# Editing a nanobody against a DUF3775 protein

The surface this nanobody covers is built from helices and a neighbouring loop. It is rich in aspartate and glutamate, with a few aromatic and aliphatic side chains among them. It belongs to a DUF3775 domain-containing protein from Pseudomonadota, of which the sequence below may be a single domain.

Target: MAAVTHVCTIEHVAKMLDEDLEMLEAIAENDDNLSYGAIISIYTGSEEGITALTNDGIGELKDMLHDARRSPDAWHSFLKDFVADPDIIARVKENGPR

Starting nanobody (VHH): QVQLVESGGGLVQAGGSLRLSCAASGRTISIYDTGWFRQAPGKEREFVAAIRKGRGNTYYADSVKGRFTISRDNAKNTVYLQMNSLKPEDTAVYYCAANERYYKVRREESYDYWGQGTQVTVSS

Predicted structure:
């Protein structure tokens, strides 16, 4: 068993990576985008859980975003494929790649 | 340009195991996302498993999760698919595929390089 000793909330990951939170949430919500075990849902007693990432998940996300930012064309293709939500894409495109 | 050659297919009884190999040449396999796809007669090719370049995060189709394991041996420049608890419905030609860019690993359109395939037949 891989030892998972730490997880970070997706909100904290967005701050750590200086990324748009809603974009990361869109990436995490589609189970085709990240490997199994990258995402953990934390139940807090409310109807909605908190999304967290393992270290492997954070690393995978960093690699994905680094590759996507290699060019404007790669970034636009990435947003279409991995984010998909046109409202989020429009907002993120206005801010440009980071 | 990477060339991919699959091997390790054959005839096996249900419940048995096989290990497929995807040997790469021309380029180092670790700079590619590598996937396994399979196609049964009369059916569309479907995703089986993939391993990401670099870190080696892995992905599996629901139908094989828990039974199949993908791995990479950089020293041998080879990606493996260990198939355990085989079922007749696993019968297919298995293809290895590779792509340098970070695309969705489950889509066959993400992959630029393909092997010739190796037949796996699982008898009941």
């Amino acid at each position: 068993m891989a030892a998972v000793t730490h997880v970070c909330t997706i909100e904290h990951v967005a701050k750590m990576l200086d990324e748009d939170l809603e974009m990361l949430e869109a990436i995490a919500e589609n189970d085709d985008n990240l490997s199994y075990g990258a995402i953990i849902s934390i139940y807090t007693g409310s109807e909605e859980g908190i999304t967290a990432l393992t270290n492997d998940g954070i690393g995978e996300l960093k690699d994905m975003l680094h590759d996507a930012r290699r060019s404007p064309d790669a970034w636009h293709s990435f947003l279409k494929d991995f984010v998909a939500d046109p409202d989020i894409i429009a907002r993120v495109k206005e801010n440009g790649p980071r | 340009q990477v060339q991919l050659v699959e091997s390790g297919g054959g005839l096996v009884q249900a419940g048995g195991s096989l290990r497929l190999s995807c040997a790469a040449s021309g380029r180092t396999i670790s700079i590619y996302d590598t996937g396994w796809f399979r196609q049964a007669p009369g059916k569309e090719r479907e995703f089986v498993a993939a391993i990401r370049k670099g870190r080696g995060n892995t992905y599996y189709a629901d139908s094989v999760k828990g039974r199949f394991t993908i791995s990479r041996d950089n020293a041998k420049n080879t990606v493996y698919l260990q198939m355990n608890s085989l079922k007749p419905e696993d019968t297919a030609v298995y293809y290895c595929a590779a792509n340098e860019r970070y695309y969705k690993v489950r889509r066959e359109e993400s992959y630029d390089y393909w092997g010739q395939g190796t037949q796996v037949t699982v008898s009941s």

Numbering runs sequentially along each chain and follows no antibody scheme. On the target, the loop spans Asn30 to Tyr36, and the helices contribute Asp56, Gly59, Glu60, Asp63, Met64, Asp67, Arg70, Asp81 and Phe82.

Every structure and every effect on binding described here comes from computation rather than experiment. Each variant is built on, and compared with, the working design, meaning the best one so far. All edits are in the binder. The starting nanobody cannot be placed reliably on the target, so its contacts are unknown.

## 1. p.Arg101Leu

This edit replaces a positively charged CDR3 side chain, whose partners are unknown, with a hydrophobic one. The modelled interface is essentially unchanged, and the working design stays. The binder's position remains uncertain, so we cannot conclude that the charge would be dispensable in a well-defined complex.

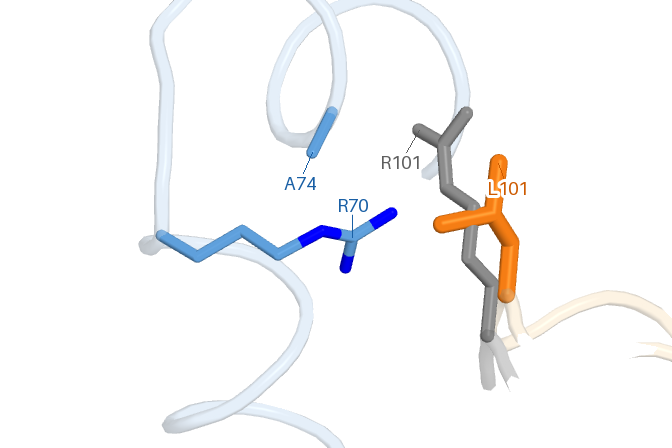
Close-up of p.Arg101Leu near target Arg70 and Ala74, with the old side chain in gray, the new one in orange and target residues in blue. Dashes in these pictures mark polar contacts in a single prediction; the text goes by what most predictions agree on, which may be fewer bonds.

## 2. p.Lys104Arg

Lys104, also in CDR3, has no established partner. Arginine keeps its charge but ends in a broad, flat guanidinium group. The modelled interface deteriorates, and the edit is dropped. No dependable contacts explain this, though it suggests that charge alone is not enough here.

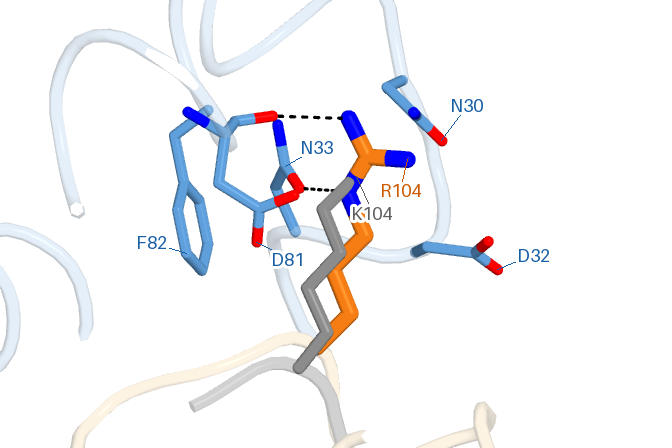
Close-up of p.Lys104Arg with target Asn30, Asp32, Asn33, Asp81 and Phe82.

## 3. p.Arg55Gly and p.Arg101Met

Two arginines without known contacts are replaced, one in CDR2 and one in CDR3. Together the edits make the modelled interface deteriorate, and neither is kept. The placement is still unresolved. Losing positive charge could be costly against an acidic surface, but we cannot tell which edit matters.

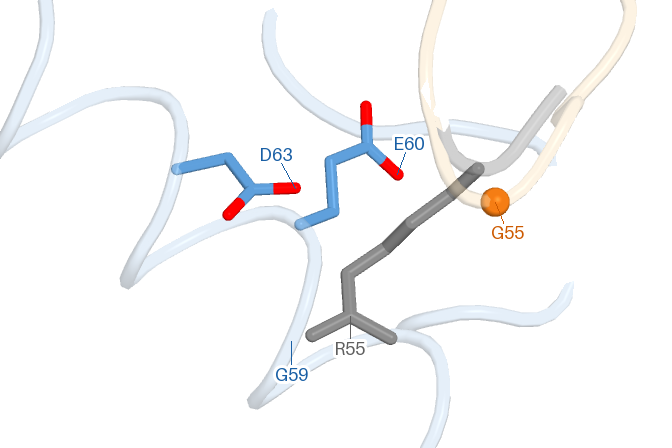
Close-up of p.Arg55Gly with target Gly59, Glu60 and Asp63.

## 4. p.Tyr59Glu

A CDR2 aromatic ring, with no assignable contacts, gives way to a carboxylate. The result is a deterioration of the modelled interface, so tyrosine stays. Repulsion from the acidic target or loss of the ring may be responsible, although the geometry is too uncertain to show either.

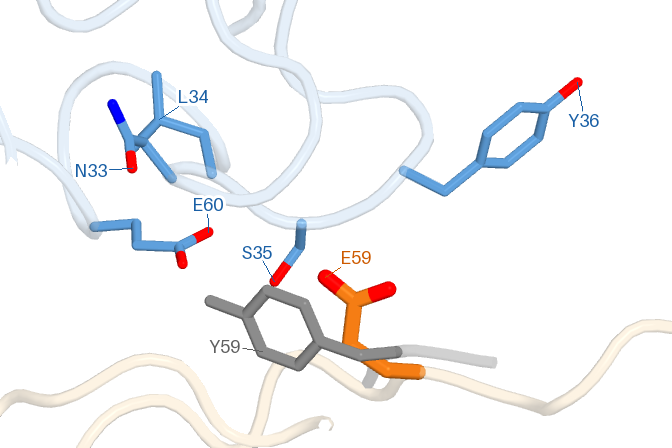
Close-up of p.Tyr59Glu with target Asn33, Leu34, Ser35, Tyr36 and Glu60.

## 5. p.Arg55Lys

Here Arg55, its partners still undetermined, is exchanged for another long, positive residue. The modelled interface holds roughly level, and the edit is not adopted. Lysine has no trustworthy contacts either, and the guanidinium group seems to offer no particular advantage in this background.

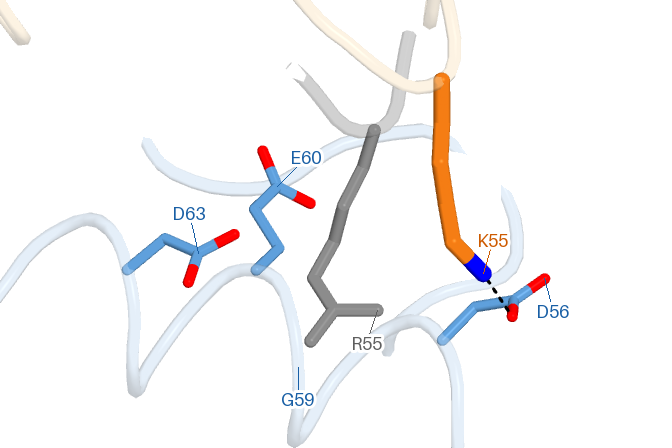
Close-up of p.Arg55Lys with target Asp56, Gly59, Glu60 and Asp63.

## 6. p.Arg55Ser

The same unplaced arginine now becomes a small, neutral serine. Little changes in the modelled interface, and the working design stands. The binder still lacks a defined position. Since both lysine and serine are tolerated, loss of charge at position 55 alone is unlikely to account for variant 3.

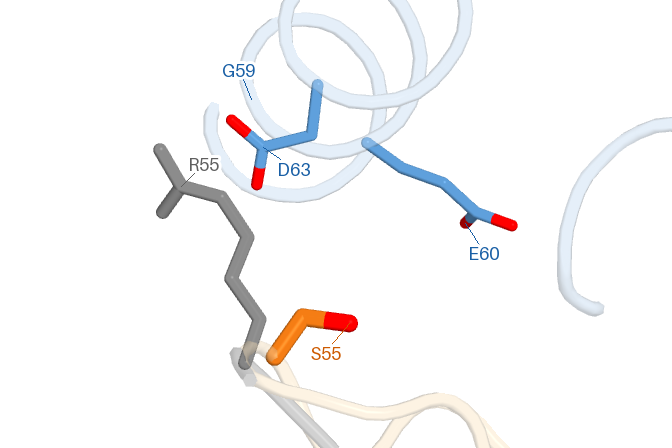
Close-up of p.Arg55Ser with target Gly59, Glu60 and Asp63.

## 7. p.Asn57Gln and p.Tyr59Phe

In CDR2, an amide side chain grows by one methylene and a tyrosine loses its hydroxyl. Neither original residue has a known partner. The modelled interface comes out about the same, and the pair is set aside. Both edits preserve much of the original chemistry, and they leave the docking just as ambiguous.

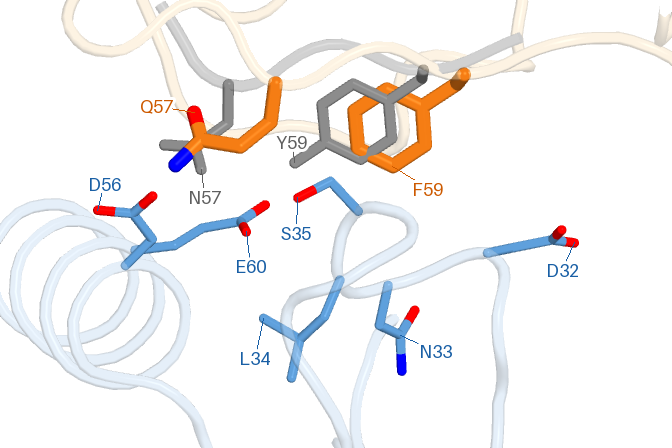
Close-up of p.Asn57Gln and p.Tyr59Phe with target Asp32, Asn33, Leu34, Ser35, Asp56 and Glu60.

## 8. p.Arg55Gly and p.Lys104Arg

This variant combines glycine in CDR2 with arginine in CDR3, at positions whose contacts remain unknown. The modelled interface deteriorates, and both edits are discarded. There is no reliable structure to interpret. Because p.Lys104Arg is unfavorable alone, the result need not implicate the glycine.

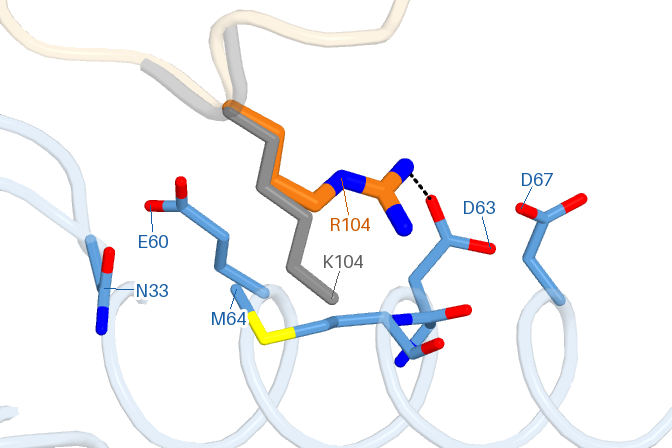
Close-up of p.Lys104Arg, with the old binder laid onto the new pose, showing target Asn33, Glu60, Asp63, Met64 and Asp67.

## 9. p.Arg52Gln and p.Thr58Asn

Two CDR2 residues with undefined contacts become neutral amides. With this pair the modelled interface deteriorates, so the working design is retained. The complex stays unresolved. Removal of the charge at position 52 is a plausible cause, but it cannot be separated from the edit at 58.

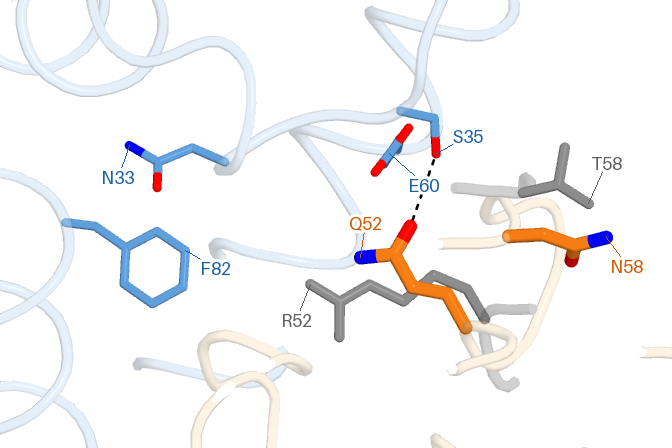
Close-up of p.Arg52Gln and p.Thr58Asn with target Asn33, Ser35, Glu60 and Phe82.

## 10. p.Arg52Pro and p.Tyr102Met

Proline constrains the CDR2 backbone, while methionine replaces a CDR3 ring with a flexible chain. What the old residues touch is unknown. A deterioration of the modelled interface follows, and neither edit goes forward. Charge, backbone shape and aromatic surface all change at once, and no credible arrangement emerges to distinguish their effects.

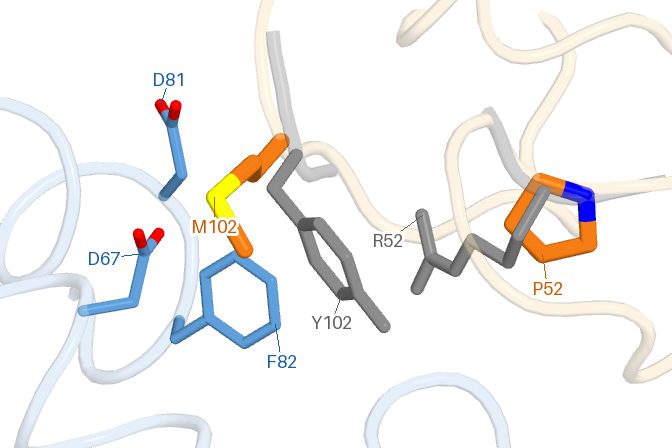
Close-up of p.Arg52Pro and p.Tyr102Met, with the old binder laid onto the new pose, showing target Asp67, Asp81 and Phe82.

## 11. p.Tyr59His and p.Arg106His

Histidine enters both CDR2 and CDR3, replacing residues with no established contacts. The modelled interface improves, and this variant becomes the working design.

The nanobody now has a well-defined position. Its His59 rests against target Leu34 and Ser35, and its His106 lies against target Asp32, so both meet the target's loop. A compact ring that can donate or accept hydrogen bonds may suit this largely polar stretch. The credit belongs to the pair, since neither edit is tested alone.

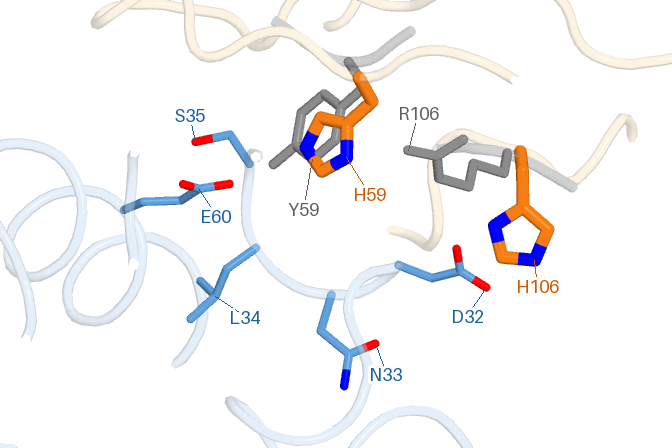
Close-up of p.Tyr59His and p.Arg106His with target Asp32, Asn33, Leu34, Ser35 and Glu60.

## 12. p.Thr58Arg

Binder Thr58, in CDR2, only grazes target Ser35 and Tyr36. With arginine in its place, the modelled interface improves, and the edit joins the working design.

The backbone of Arg58 forms a hydrogen bond with the backbone of target Tyr36. Elsewhere, binder Tyr103 loses its hydrogen bond to target Arg70. An arginine facing an acidic protein invites a salt-bridge explanation, but this one makes no such bridge. More likely, it helps CDR2 settle against the target's loop.

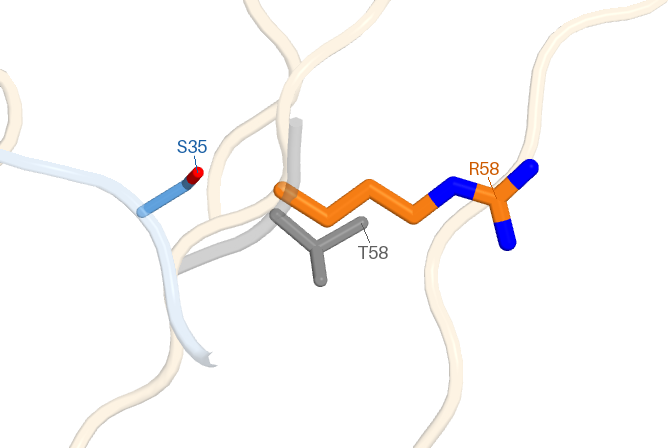
Close-up of p.Thr58Arg with target Ser35.

## 13. p.Asn99Glu

Asn99 in CDR3 makes no consistent contact with the target, and the edit gives it a negative charge. The modelled interface is much as before, so asparagine remains. Glu99 also stays clear of the target, which probably explains why an extra acid is tolerated here.

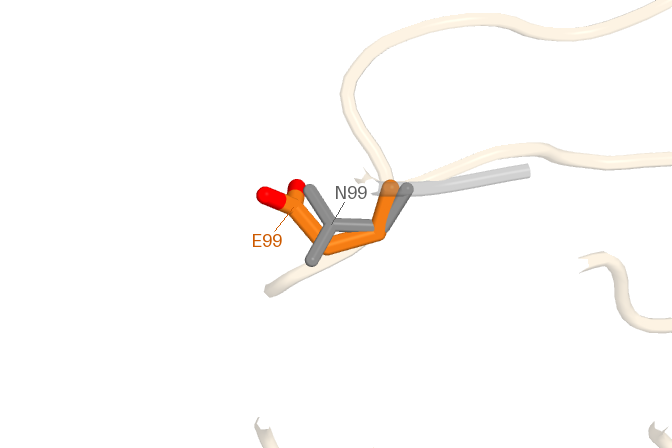
Close-up of p.Asn99Glu, with no target residue near enough to be drawn.

## 14. p.His59Lys

In the working design, binder His59 lies against target Leu34 and Ser35 and also forms a hydrogen bond to target Glu60. The edit substitutes a flexible, positively charged lysine. The modelled interface deteriorates sharply, and histidine is kept.

Lys59 instead contacts target Asp32 and makes a salt bridge with it, while the histidine's interactions disappear. The new ion pair apparently cannot replace a ring that links the target's loop to its helix.

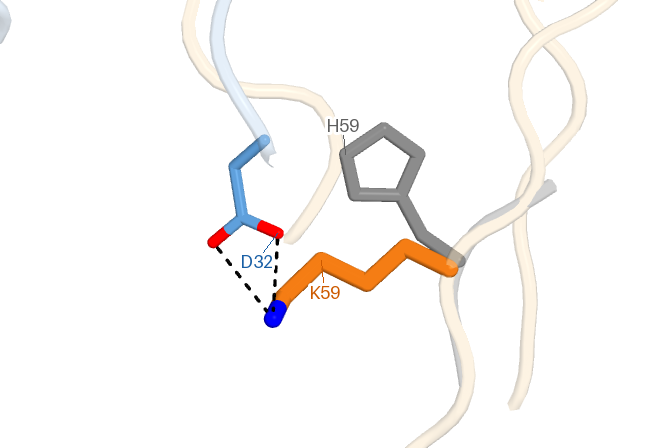
Close-up of p.His59Lys, with the old binder laid onto the new pose, showing target Asp32.

## 15. p.His59Ile

The same histidine, with its contacts to target Leu34, Ser35 and Glu60, is exchanged for a branched hydrocarbon side chain. This produces a large deterioration of the modelled interface, and the edit is rejected.

The binder can no longer be placed reliably. Isoleucine has neither a flat face nor a side-chain hydrogen-bonding group. Taken with the glutamate, phenylalanine and lysine variants, this suggests that position 59 prefers a ring, perhaps especially a small polar one.

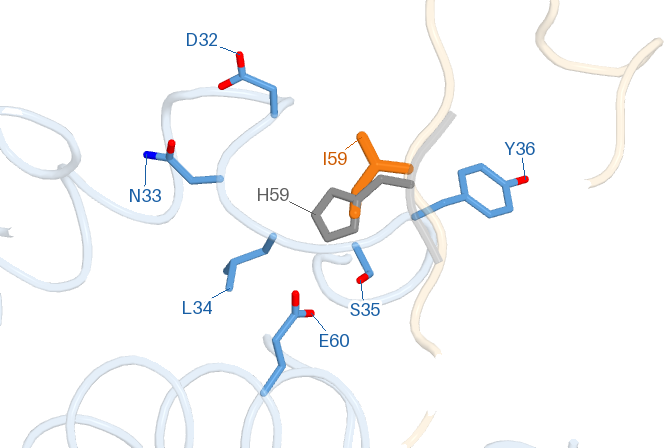
Close-up of p.His59Ile with target Asp32, Asn33, Leu34, Ser35, Tyr36 and Glu60.

## 16. p.Gly54Ile

Gly54 in CDR2 has no lasting contact with the target. Isoleucine adds bulk and limits backbone freedom. The modelled interface improves greatly, and this variant becomes the working design.

Ile54 makes no persistent target contact either, and the gains appear nearby. Binder Arg52 now lies against target Glu60 and forms a salt bridge with it, while binder Tyr60 meets target Tyr36. The effect is presumably indirect: replacing a flexible glycine may hold CDR2 in a shape that presents these residues well.

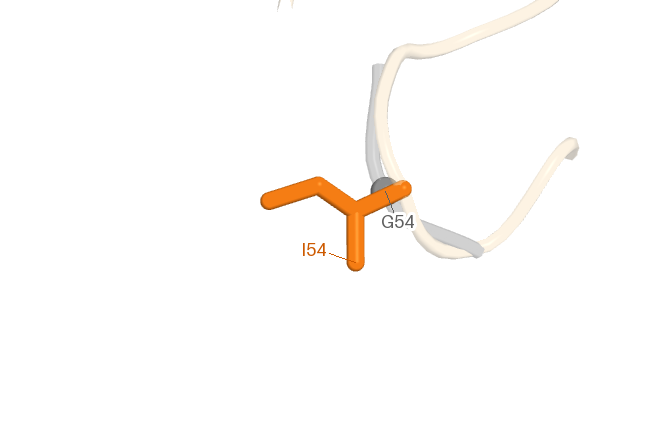
Close-up of p.Gly54Ile, with no target residue close enough to be shown.

## The resulting design

Variant 16 is the best overall. It carries p.Gly54Ile, p.Thr58Arg, p.Tyr59His and p.Arg106His, and its modelled interface is well defined and greatly improved over the start.

Final nanobody: QVQLVESGGGLVQAGGSLRLSCAASGRTISIYDTGWFRQAPGKEREFVAAIRKIRGNRHYADSVKGRFTISRDNAKNTVYLQMNSLKPEDTAVYYCAANERYYKVHREESYDYWGQGTQVTVSS

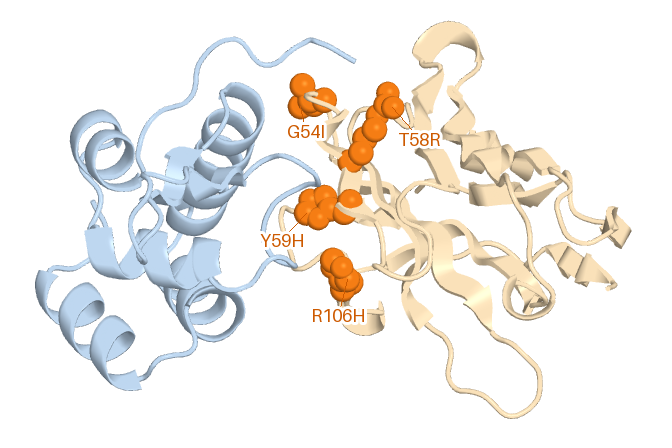
The whole final complex, with the target in pale blue, the binder in pale orange and side chains that differ from the start as orange spheres.

## What this target wants from a binder

Along the target's loop, the predictions favor rings and backbone pairing. Binder His59 has the strongest support, covering target Leu34 and Ser35 while hydrogen-bonding to Glu60. Binder His106 hydrogen-bonds to target Asp32. Target Tyr36 pairs with the backbone of binder Arg58 and contacts framework residues Tyr60 and Lys65. Behind these contacts, isoleucine is favored over glycine at binder position 54.

On the helices, the model favors well-placed positive side chains. Binder Arg52, Arg55, Arg101 and Arg107 form salt bridges with target Glu60, Asp63, Asp67 and Asp81, respectively. Their individual worth is uncertain, since positions 55 and 101 tolerate neutral residues in the poorly placed starting design.

Aromatic and polar contacts complete the predicted interface. Binder Tyr102 covers target Asp63, Met64 and Asp67, and binder Tyr103 again hydrogen-bonds to target Arg70. Binder Asn57 bonds to the backbone of target Asp56. Binder Lys104 lies against target Asp81 and Phe82, with hydrogen bonds to Asn33 and the Asp81 backbone.

The predictions disfavor lysine, isoleucine or glutamate at binder position 59 and, in the starting background, arginine at 104. Replacing Arg52 also fares poorly, though only in paired edits. Like charges remain close between binder Asp62 and target Asp31, and between binder Arg101 and target Arg70, at an unknown cost. Even on this acidic surface, the predictions favor a suitable side-chain shape and loop geometry over simply adding positive charge.